Researcher: How does an antibody grip a surface crowded with lysines and arginines, with acidic and hydrophobic side chains alongside? The site is on an autophagy-related protein from Euplotes crassus.

Target: MEDYKSGPLATRKAASKKATDKFPSKIPIICQKSTSSVLPSLAKSKFLIPKSLEVLEFERLIRKRISLDEREAIFFLINGKIMPRKDSTMEQVYEKEKDEDGFLYVIYTEENFIG

Starting Fv: VH: QVQLQESGPGLVKPSETLSLTCAVSGHSIGGALEYGWIRQPPGRGLEWIGSIQENGNSYTNPSLKSRATISVDTSKNQFSLKLNSVTAADTAVYYCAREGADSPYLDYWGQGTLVTVSS VL: DIQLTQSPSFLSASVGDRVTIICRASQGIGKLLAWYQQKPGKAPKLLIYAASILQSGVPSRFSGSGSGTEFTLTISSLQPEDFATYYCQQSKTDLETFGQGTKVEIK

Backbone model:
Amino acid sequence: MEDYKSGPLATRKAASKKATDKFPSKIPIICQKSTSSVLPSLAKSKFLIPKSLEVLEFERLIRKRISLDEREAIFFLINGKIMPRKDSTMEQVYEKEKDEDGFLYVIYTEENFIG
Amino acid sequence: QVQLQESGPGLVKPSETLSLTCAVSGHSIGGALEYGWIRQPPGRGLEWIGSIQENGNSYTNPSLKSRATISVDTSKNQFSLKLNSVTAADTAVYYCAREGADSPYLDYWGQGTLVTVSS
Amino acid sequence: DIQLTQSPSFLSASVGDRVTIICRASQGIGKLLAWYQQKPGKAPKLLIYAASILQSGVPSRFSGSGSGTEFTLTISSLQPEDFATYYCQQSKTDLETFGQGTKVEIK
């Protein structure tokens, strides 16, 4: 599993700034499965998502990217611990919970209580 | 530059199998992206046929009653449609398409190929 | 299965007109709806996704709105190149569906 926070902060800030400068209506997200999860891994972890997209809509995208059956549960944890409201916009989550480096870090898992 | 190109016979006899291939260029099939087939009978609307991912996971429209099979060949960077037991009602322009990298919507389409089912 | 119904099916308008097309879903789909434009002999082109977000390169006269079961596509000032057939599509379920289309013709 790739640790996107292991590099220098200045390098990570420059990467997020480049993305938001080029696409000011979008937010940069790093999304990865929880290390303890049995869910499939994403083929890519970096996403550039419209600010007005709701969490539920981002969840649908991730379900499709991991080929998750509609009946199977998936949960998001922002910064590994905060479960966002499904009807929040990604901008609302981003402004509240973005990392110092300018990325929003999201993990997904199949079970909330198995933690 | 993502490009998608349909190929296959333009004329198919009733009761036979319609077989089409979509060649993908500009990237390798992967990333868990969905690659789909959509058709449009002459003068009619769009009908989703089904989709597939690089791992072979696929879904097909139940209205086709299991006549449709979608497959992928990652070594050839192609995905394919087979539609069994065709009738005149299967005459349509057939499109292949891919969803966007950051969205679950079809933003790359082939130019389409007309398949006529006629004796 | 989620059915999408567009209204009107056919619309005649003049250059400069404001045009509104409605897509209605048989059950709630959140904002998981896209709009496509198709000109004769061409593949569909994605205009709007997530109900209201313009695809790159789409003119700002196009806009979308709605959530749940009712969605609108608006063209604020119709241009000659906008005469086409428009389709909505839902992506909430793995069985994706399109509306029946709305043909916009010059008056």
């Amino acid at each position: 599993m790739e640790d996107y926070k292991s590099g220098p902060l200045a390098t990570r800030k420059a990467a997020s700034k480049k993305a938001t400068d080029k696409f000011p209506s979008k937010i940069p997200i790093i999304c990865q499965k929880s290390t303890s999860s049995v869910l499939p891994s994403l083929a890519k972890s970096k996403f550039l998502i419209p600010k007005s997209l709701e969490v539920l809509e981002f969840e649908r995208l991730i379900r499709k990217r991991i080929s998750l059956d509609e009946r199977e549960a998936i949960f998001f944890l922002i910064n590994g611990k905060i479960m966002p409201r499904k009807d929040s916009t990604m901008e609302q989550v981003y402004e509240k919970e973005k990392d110092e480096d300018g990325f929003l870090y999201v993990i997904y898992t199949e079970e909330n209580f198995i933690g | 530059q993502v490009q998608l190109q349909e190929s296959g016979p333009g004329l198919v006899k009733p009761s036979e199998t319609l077989s089409l291939t979509c060649a993908v260029s500009g990237h390798s099939i992967g990333g868990a992206l969905e690659y789909g087939w959509i058709r449009q009978p002459p003068g009619r609307g769009l009908e989703w046929i089904g989709s597939i991912q690089e791992n072979g996971n696929s879904y097909t429209n139940p209205s086709l009653k299991s006549r449709a099979t979608i497959s992928v060949d990652t070594s050839k960077n192609q995905f394919s449609l087979k539609l069994n037991s065709v009738t005149a009602a299967d005459t349509a322009v057939y499109y292949c398409a891919r969803e966007g990298a950051d969205s679950p919507y079809l933003d790359y389409w082939g130019q389409g190929t007309l398949v006529t089912v006629s004796s | 299965d989620i059915q999408l119904t567009q209204s009107p099916s056919f619309l005649s308008a003049s250059v400069g007109d404001r045009v509104t097309i409605i897509c209605r879903a048989s059950q709630g789909i959140g904002k998981l709806l896209a709009w496509y434009q198709q000109k004769p002999g061409k593949a569909p082109k994605l205009l709007i996704y997530a109900a209201s977000i313009l695809q790159s390169g789409v003119p700002s006269r196009f806009s979308g709105s709605g959530s749940g079961t009712e969605f609108t596509l608006t063209i604020s000032s119709l241009q000659p190149e906008d005469f086409a057939t428009y389709y909505c599509q839902q992506s909430k379920t793995d069985l994706e569906t399109f509306g029946q289309g709305t043909k916009v013709e010059i008056k």

Modeller: The structures and binding changes here are all computed, not measured. H: and L: mark the antibody's heavy and light chains, target residues have no prefix, and numbering is sequential along each chain. Each variant is compared with the template, the best design so far.

Researcher: Should I prioritize H:Asn57Gly, H:Asp102Ser, L:Ser91Glu and L:Lys92Thr together?

Modeller: No, predicted binding falls sharply. In the template, H:Asp102 forms a salt bridge with Lys44, the L:Ser91 and L:Lys92 backbones hydrogen-bond to Arg60, and H:Asn57 grazes Ser67. The variant cannot be placed reliably, and no single mutation can be blamed.

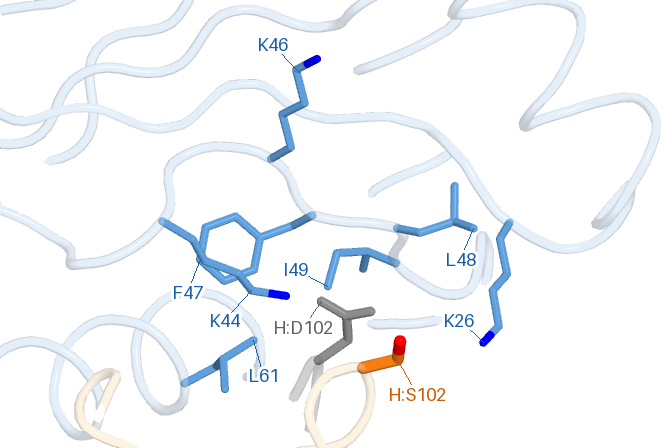
H:Asp102Ser, overlaid on the template's pose near Lys44, Phe47 and Leu48, with the old side chain gray, the new orange and target residues blue. These views use one predicted model apiece and draw its polar contacts as dashes; the description keeps to bonds found in a majority of the models.

Researcher: Would H:Pro104Ile disrupt binding?

Modeller: No, it greatly enhances predicted binding and becomes the template. Proline at this CDR-H3 position rests against Lys64; isoleucine also reaches Leu61, while H:Asp102 gains a hydrogen bond to the Leu48 backbone. Added hydrophobic contact and a less constrained loop may both help.

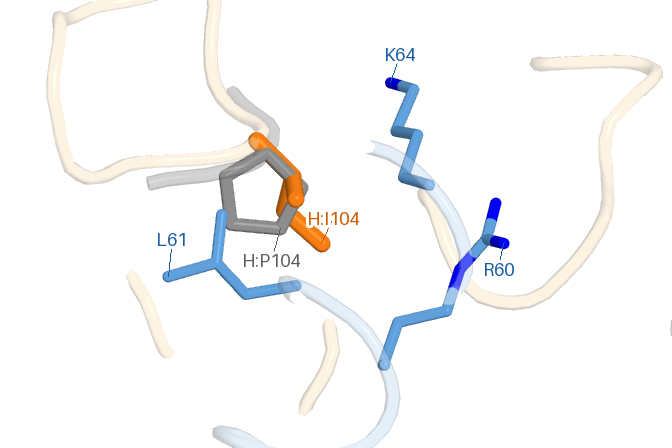
H:Pro104Ile beside Arg60, Leu61 and Lys64.

Researcher: Does binding go down with H:Gln53Glu, H:Gly100Thr, L:Ala50Ile and L:Ile53Phe?

Modeller: Yes, predicted binding drops steeply. In the template, H:Gln53 hydrogen-bonds to Ser67 and the Lys64 backbone, the H:Gly100 backbone bonds to Arg65, L:Ala50 brushes Leu53, and L:Ile53 lies against Pro50. Three larger residues might crowd the interface, but without a trustworthy pose the cause stays open.

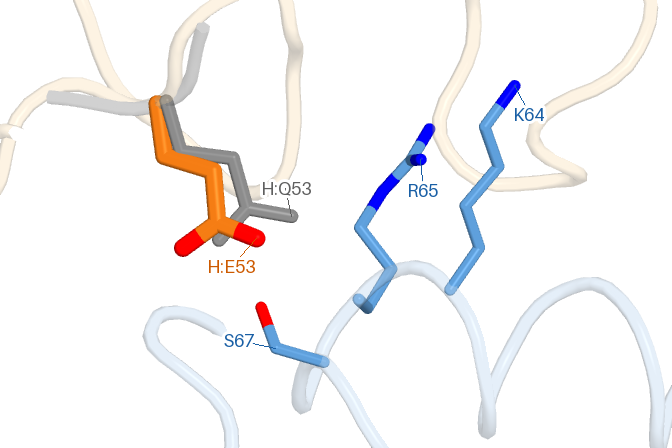
H:Gln53Glu, overlaid on the template's pose near Lys64, Arg65 and Ser67.

Researcher: Is H:Asp102Glu worth prioritizing?

Modeller: No, modelled binding falls a long way. This CDR-H3 aspartate pairs with Lys44, contacts Phe47 and hydrogen-bonds to the Leu48 backbone. Glutamate merely leans on Leu48. The charge is the same, so the extra methylene probably pushes the carboxylate out of position.

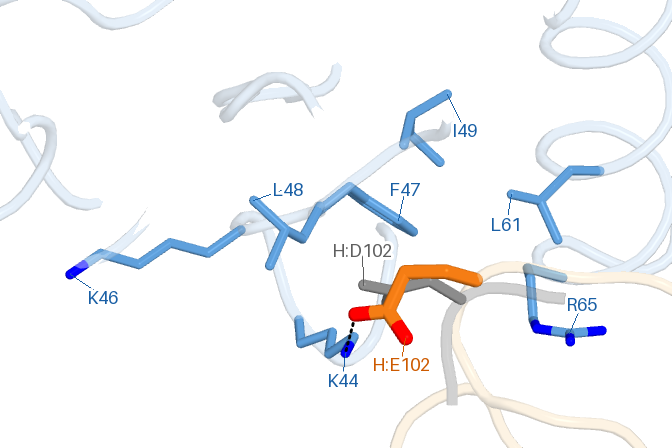
H:Asp102Glu among Lys44, Phe47 and Leu48.

Researcher: Would H:Ala101Ser disrupt binding?

Modeller: No, predicted binding looks undisturbed, and the template keeps alanine. Both residues hydrogen-bond to Arg65 through the CDR-H3 backbone, so the hydroxyl apparently adds little.

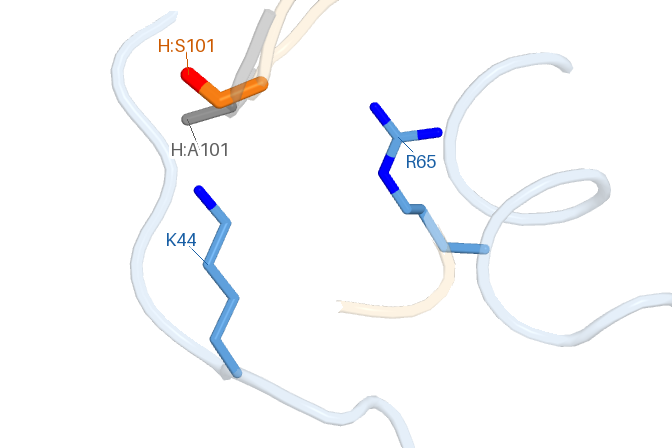
H:Ala101Ser near Lys44 and Arg65.

Researcher: After H:Leu33Asn, does binding go down?

Modeller: No, it is predicted to go up, making this the template. In CDR-H1, leucine only skims Arg65, and asparagine has no lasting contact. The benefit may be indirect: H:Glu34 shifts its packing from Lys64 to Arg65 and gains a salt bridge there, while H:Ala32 shifts its packing from Arg65 to Lys44.

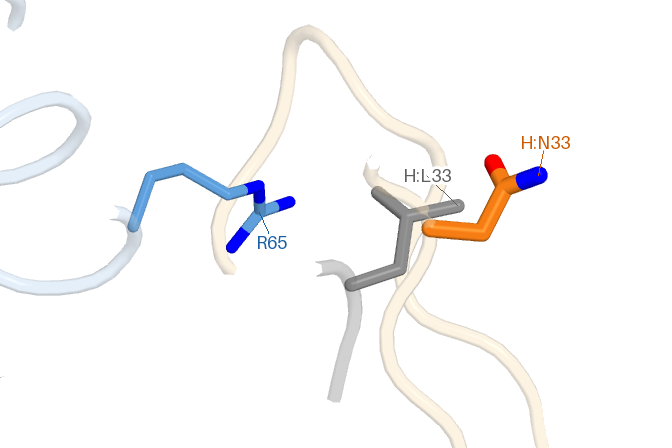
H:Leu33Asn near Arg65.

Researcher: Should I prioritize H:Asn57Arg?

Modeller: There is no particular reason to; computed binding is about unchanged, so the template stays. Asparagine in CDR-H2 hardly reaches Ser67, whereas arginine lies against it and forms a hydrogen bond. Immobilizing a long side chain may cancel that gain.

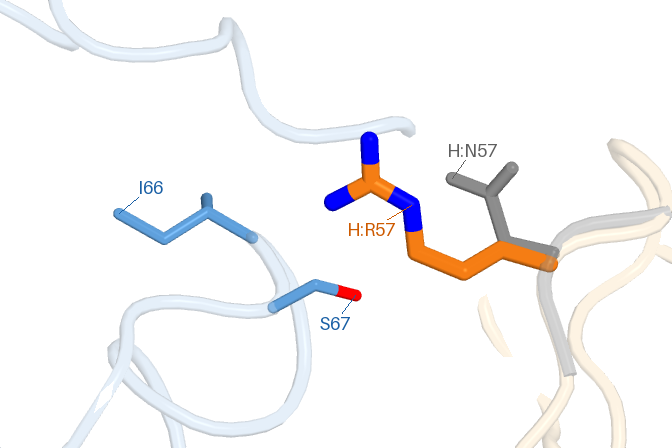
H:Asn57Arg beside Ile66 and Ser67.

Researcher: Would L:Glu96Gln disrupt binding?

Modeller: No, modelled binding looks much the same, and glutamate stays. Its salt bridge from CDR-L3 to Lys64 gives way to a faint contact. Perhaps H:Glu34 and H:Glu99, which also pair with Lys64, supply enough negative charge.

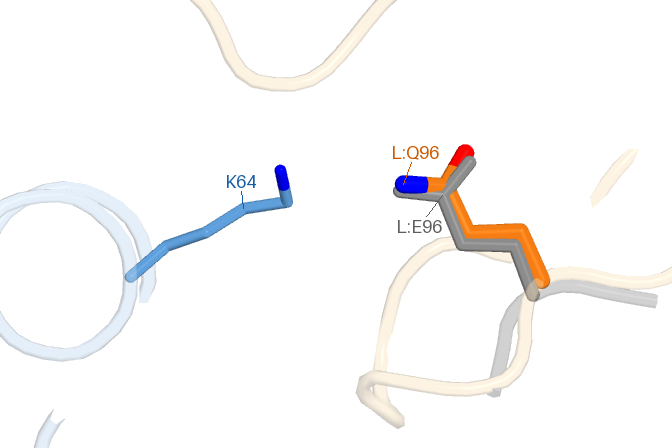
L:Glu96Gln near Lys64.

Researcher: Does binding drop with H:Asn33Leu, H:Ala101Glu, L:Gly30Tyr and L:Leu32Phe?

Modeller: No, predicted binding rises, and all four enter the template. H:Glu101 trades alanine's packing against Lys44 and backbone bond to Arg65 for a Lys44 salt bridge. In CDR-L1, where glycine has no stable contact, L:Tyr30 hydrogen-bonds to Glu54 and covers Leu56 and Glu57. L:Phe32 keeps leucine's contacts with Glu57 and Arg60. H:Leu33 again skims Arg65, reversing an earlier favorable mutation. Charge pairing and aromatic packing plausibly help, but the contributions cannot be separated.

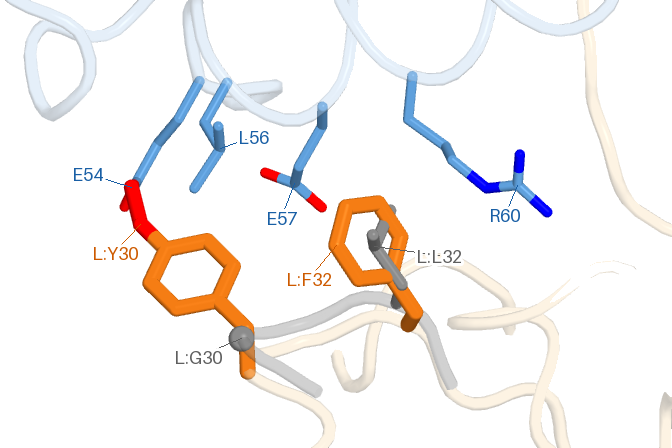
L:Leu32Phe and L:Gly30Tyr beside Glu54, Leu56, Glu57 and Arg60.

Researcher: Does H:Asp102Trp deserve priority?

Modeller: No, expected binding falls heavily. Tryptophan rests against Phe47 and Leu48 but loses aspartate's Lys44 salt bridge and its bond to the Leu48 backbone. Hydrophobic bulk seems a poor substitute for those polar links.

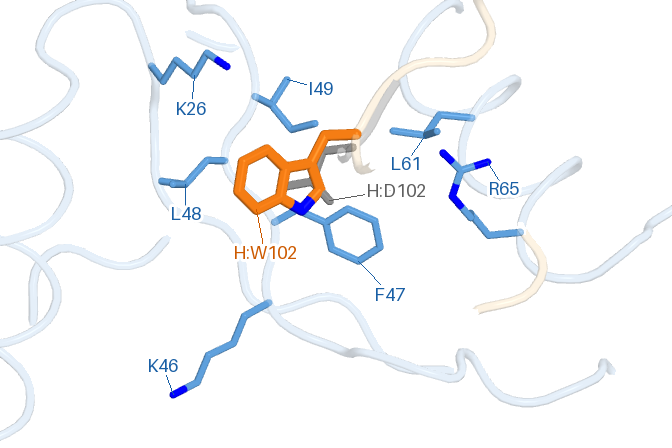
H:Asp102Trp among Phe47, Leu48 and Leu61.

Researcher: Would H:Ala32Val, H:Asn55Gly, H:Ser103Asn and L:Glu96Arg disrupt binding?

Modeller: Yes, predicted binding is badly disrupted, and the antibody sits differently. H:Ser103's backbone bond to Arg65 and L:Glu96's bridge to Lys64 disappear. H:Val32 packs against Leu61 instead of Arg65, though its backbone bonds to Arg65, and H:Gly55 lies loosely by Phe23, Lys26 and Leu48 instead of Ser67. Arginine might repel Lys64, but this variant does not isolate that effect.

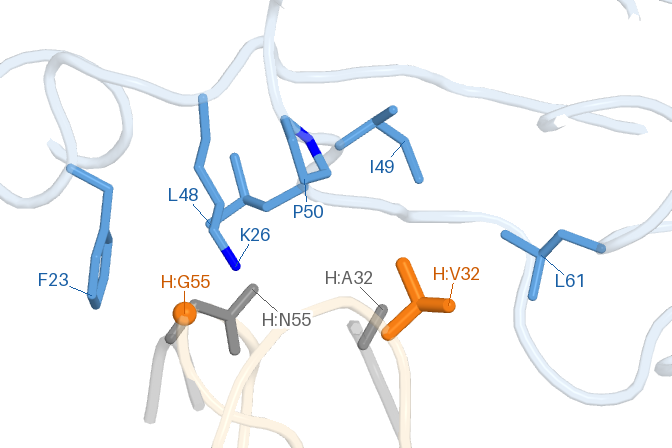
H:Ala32Val and H:Asn55Gly near Phe23, Lys26, Leu48 and Leu61, with the template overlaid on the new pose.

Researcher: After L:Lys92Trp, does binding go down?

Modeller: Yes, it is predicted to. This CDR-L3 residue loses its backbone hydrogen bond to Arg60, as does L:Thr93, and L:Tyr30 leaves Glu57. Tryptophan scarcely meets Arg60; its bulk may displace the loop.

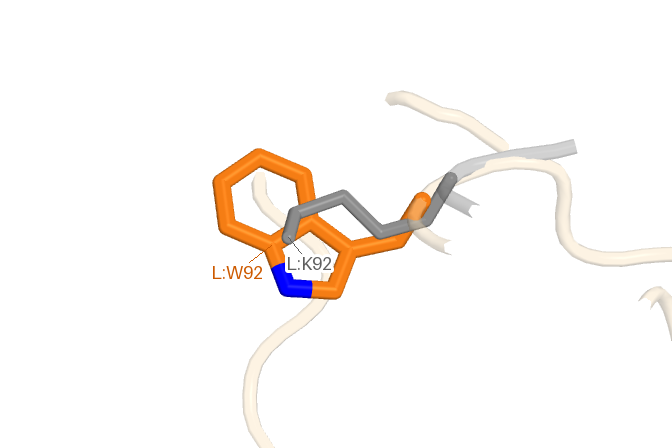
L:Lys92Trp, with no target residue close enough to be drawn.

Researcher: Should I prioritize H:Glu101Trp?

Modeller: No, predicted binding is far weaker. Tryptophan spreads over Lys44, Phe47 and Arg65 and adds hydrogen bonds involving Lys46 and Arg65. However, both glutamate's salt bridge and H:Asp102's bridge to Lys44 vanish, which probably outweighs the new contacts.

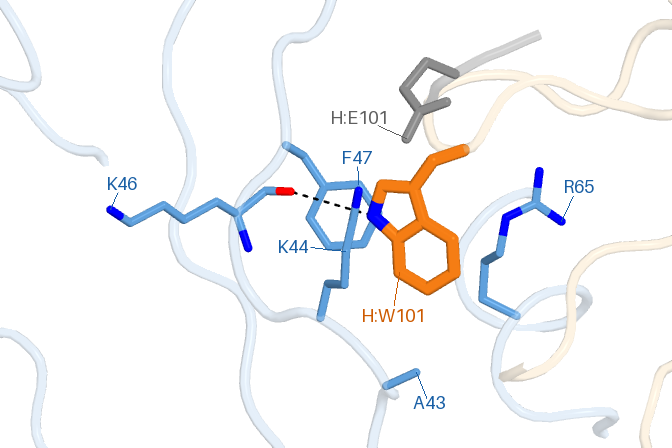
H:Glu101Trp among Lys44, Lys46, Phe47 and Arg65.

Researcher: Would H:Ala32Leu disrupt binding?

Modeller: No, computed binding looks undisturbed, and alanine stays. Leucine extends this CDR-H1 contact from Arg65 to include Ile66, and other contacts appear, including a hydrogen bond from H:Asn55 to Ser67. The contacts do not explain the lack of benefit.

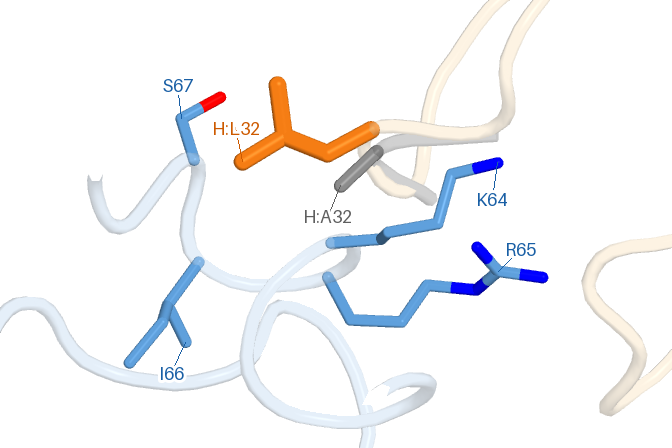
H:Ala32Leu beside Arg65 and Ile66.

Researcher: Which design is best overall?

Modeller: The one carrying H:Ala101Glu, H:Pro104Ile, L:Gly30Tyr and L:Leu32Phe. It is predicted to bind far better than the start, with a confidently modelled interface.

Final Fv: VH: QVQLQESGPGLVKPSETLSLTCAVSGHSIGGALEYGWIRQPPGRGLEWIGSIQENGNSYTNPSLKSRATISVDTSKNQFSLKLNSVTAADTAVYYCAREGEDSIYLDYWGQGTLVTVSS VL: DIQLTQSPSFLSASVGDRVTIICRASQGIYKFLAWYQQKPGKAPKLLIYAASILQSGVPSRFSGSGSGTEFTLTISSLQPEDFATYYCQQSKTDLETFGQGTKVEIK

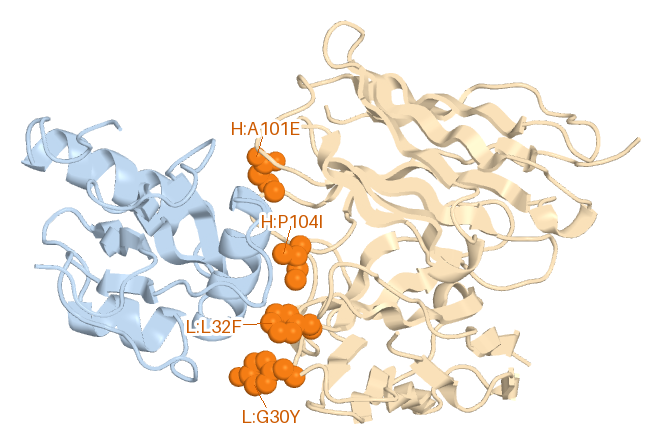
The final complex, with the target pale blue, the binder pale orange and side chains that differ from the start as orange spheres.

Researcher: What does this target want from a binder?

Modeller: The predictions favor well-placed acids facing its basic residues. Aspartate at H:102 suits Lys44 and the Leu48 backbone, with H:Glu101 alongside. H:Glu34 and H:Glu99 meet Lys64, the latter also Arg65, while L:96 tolerates neutral glutamine. Arg60 is held by L:Asp94 and the backbone of L:91 to L:93.

They also favor hydrophobic isoleucine at H:104 against Leu61, the clearest single gain. Aromatics at L:30 and L:32 fit around Glu57, though they are supported only in combination. They argue against lengthening H:Asp102 and against tryptophan at H:101, H:102 or L:92, where added bulk comes at the expense of salt bridges or backbone hydrogen bonds.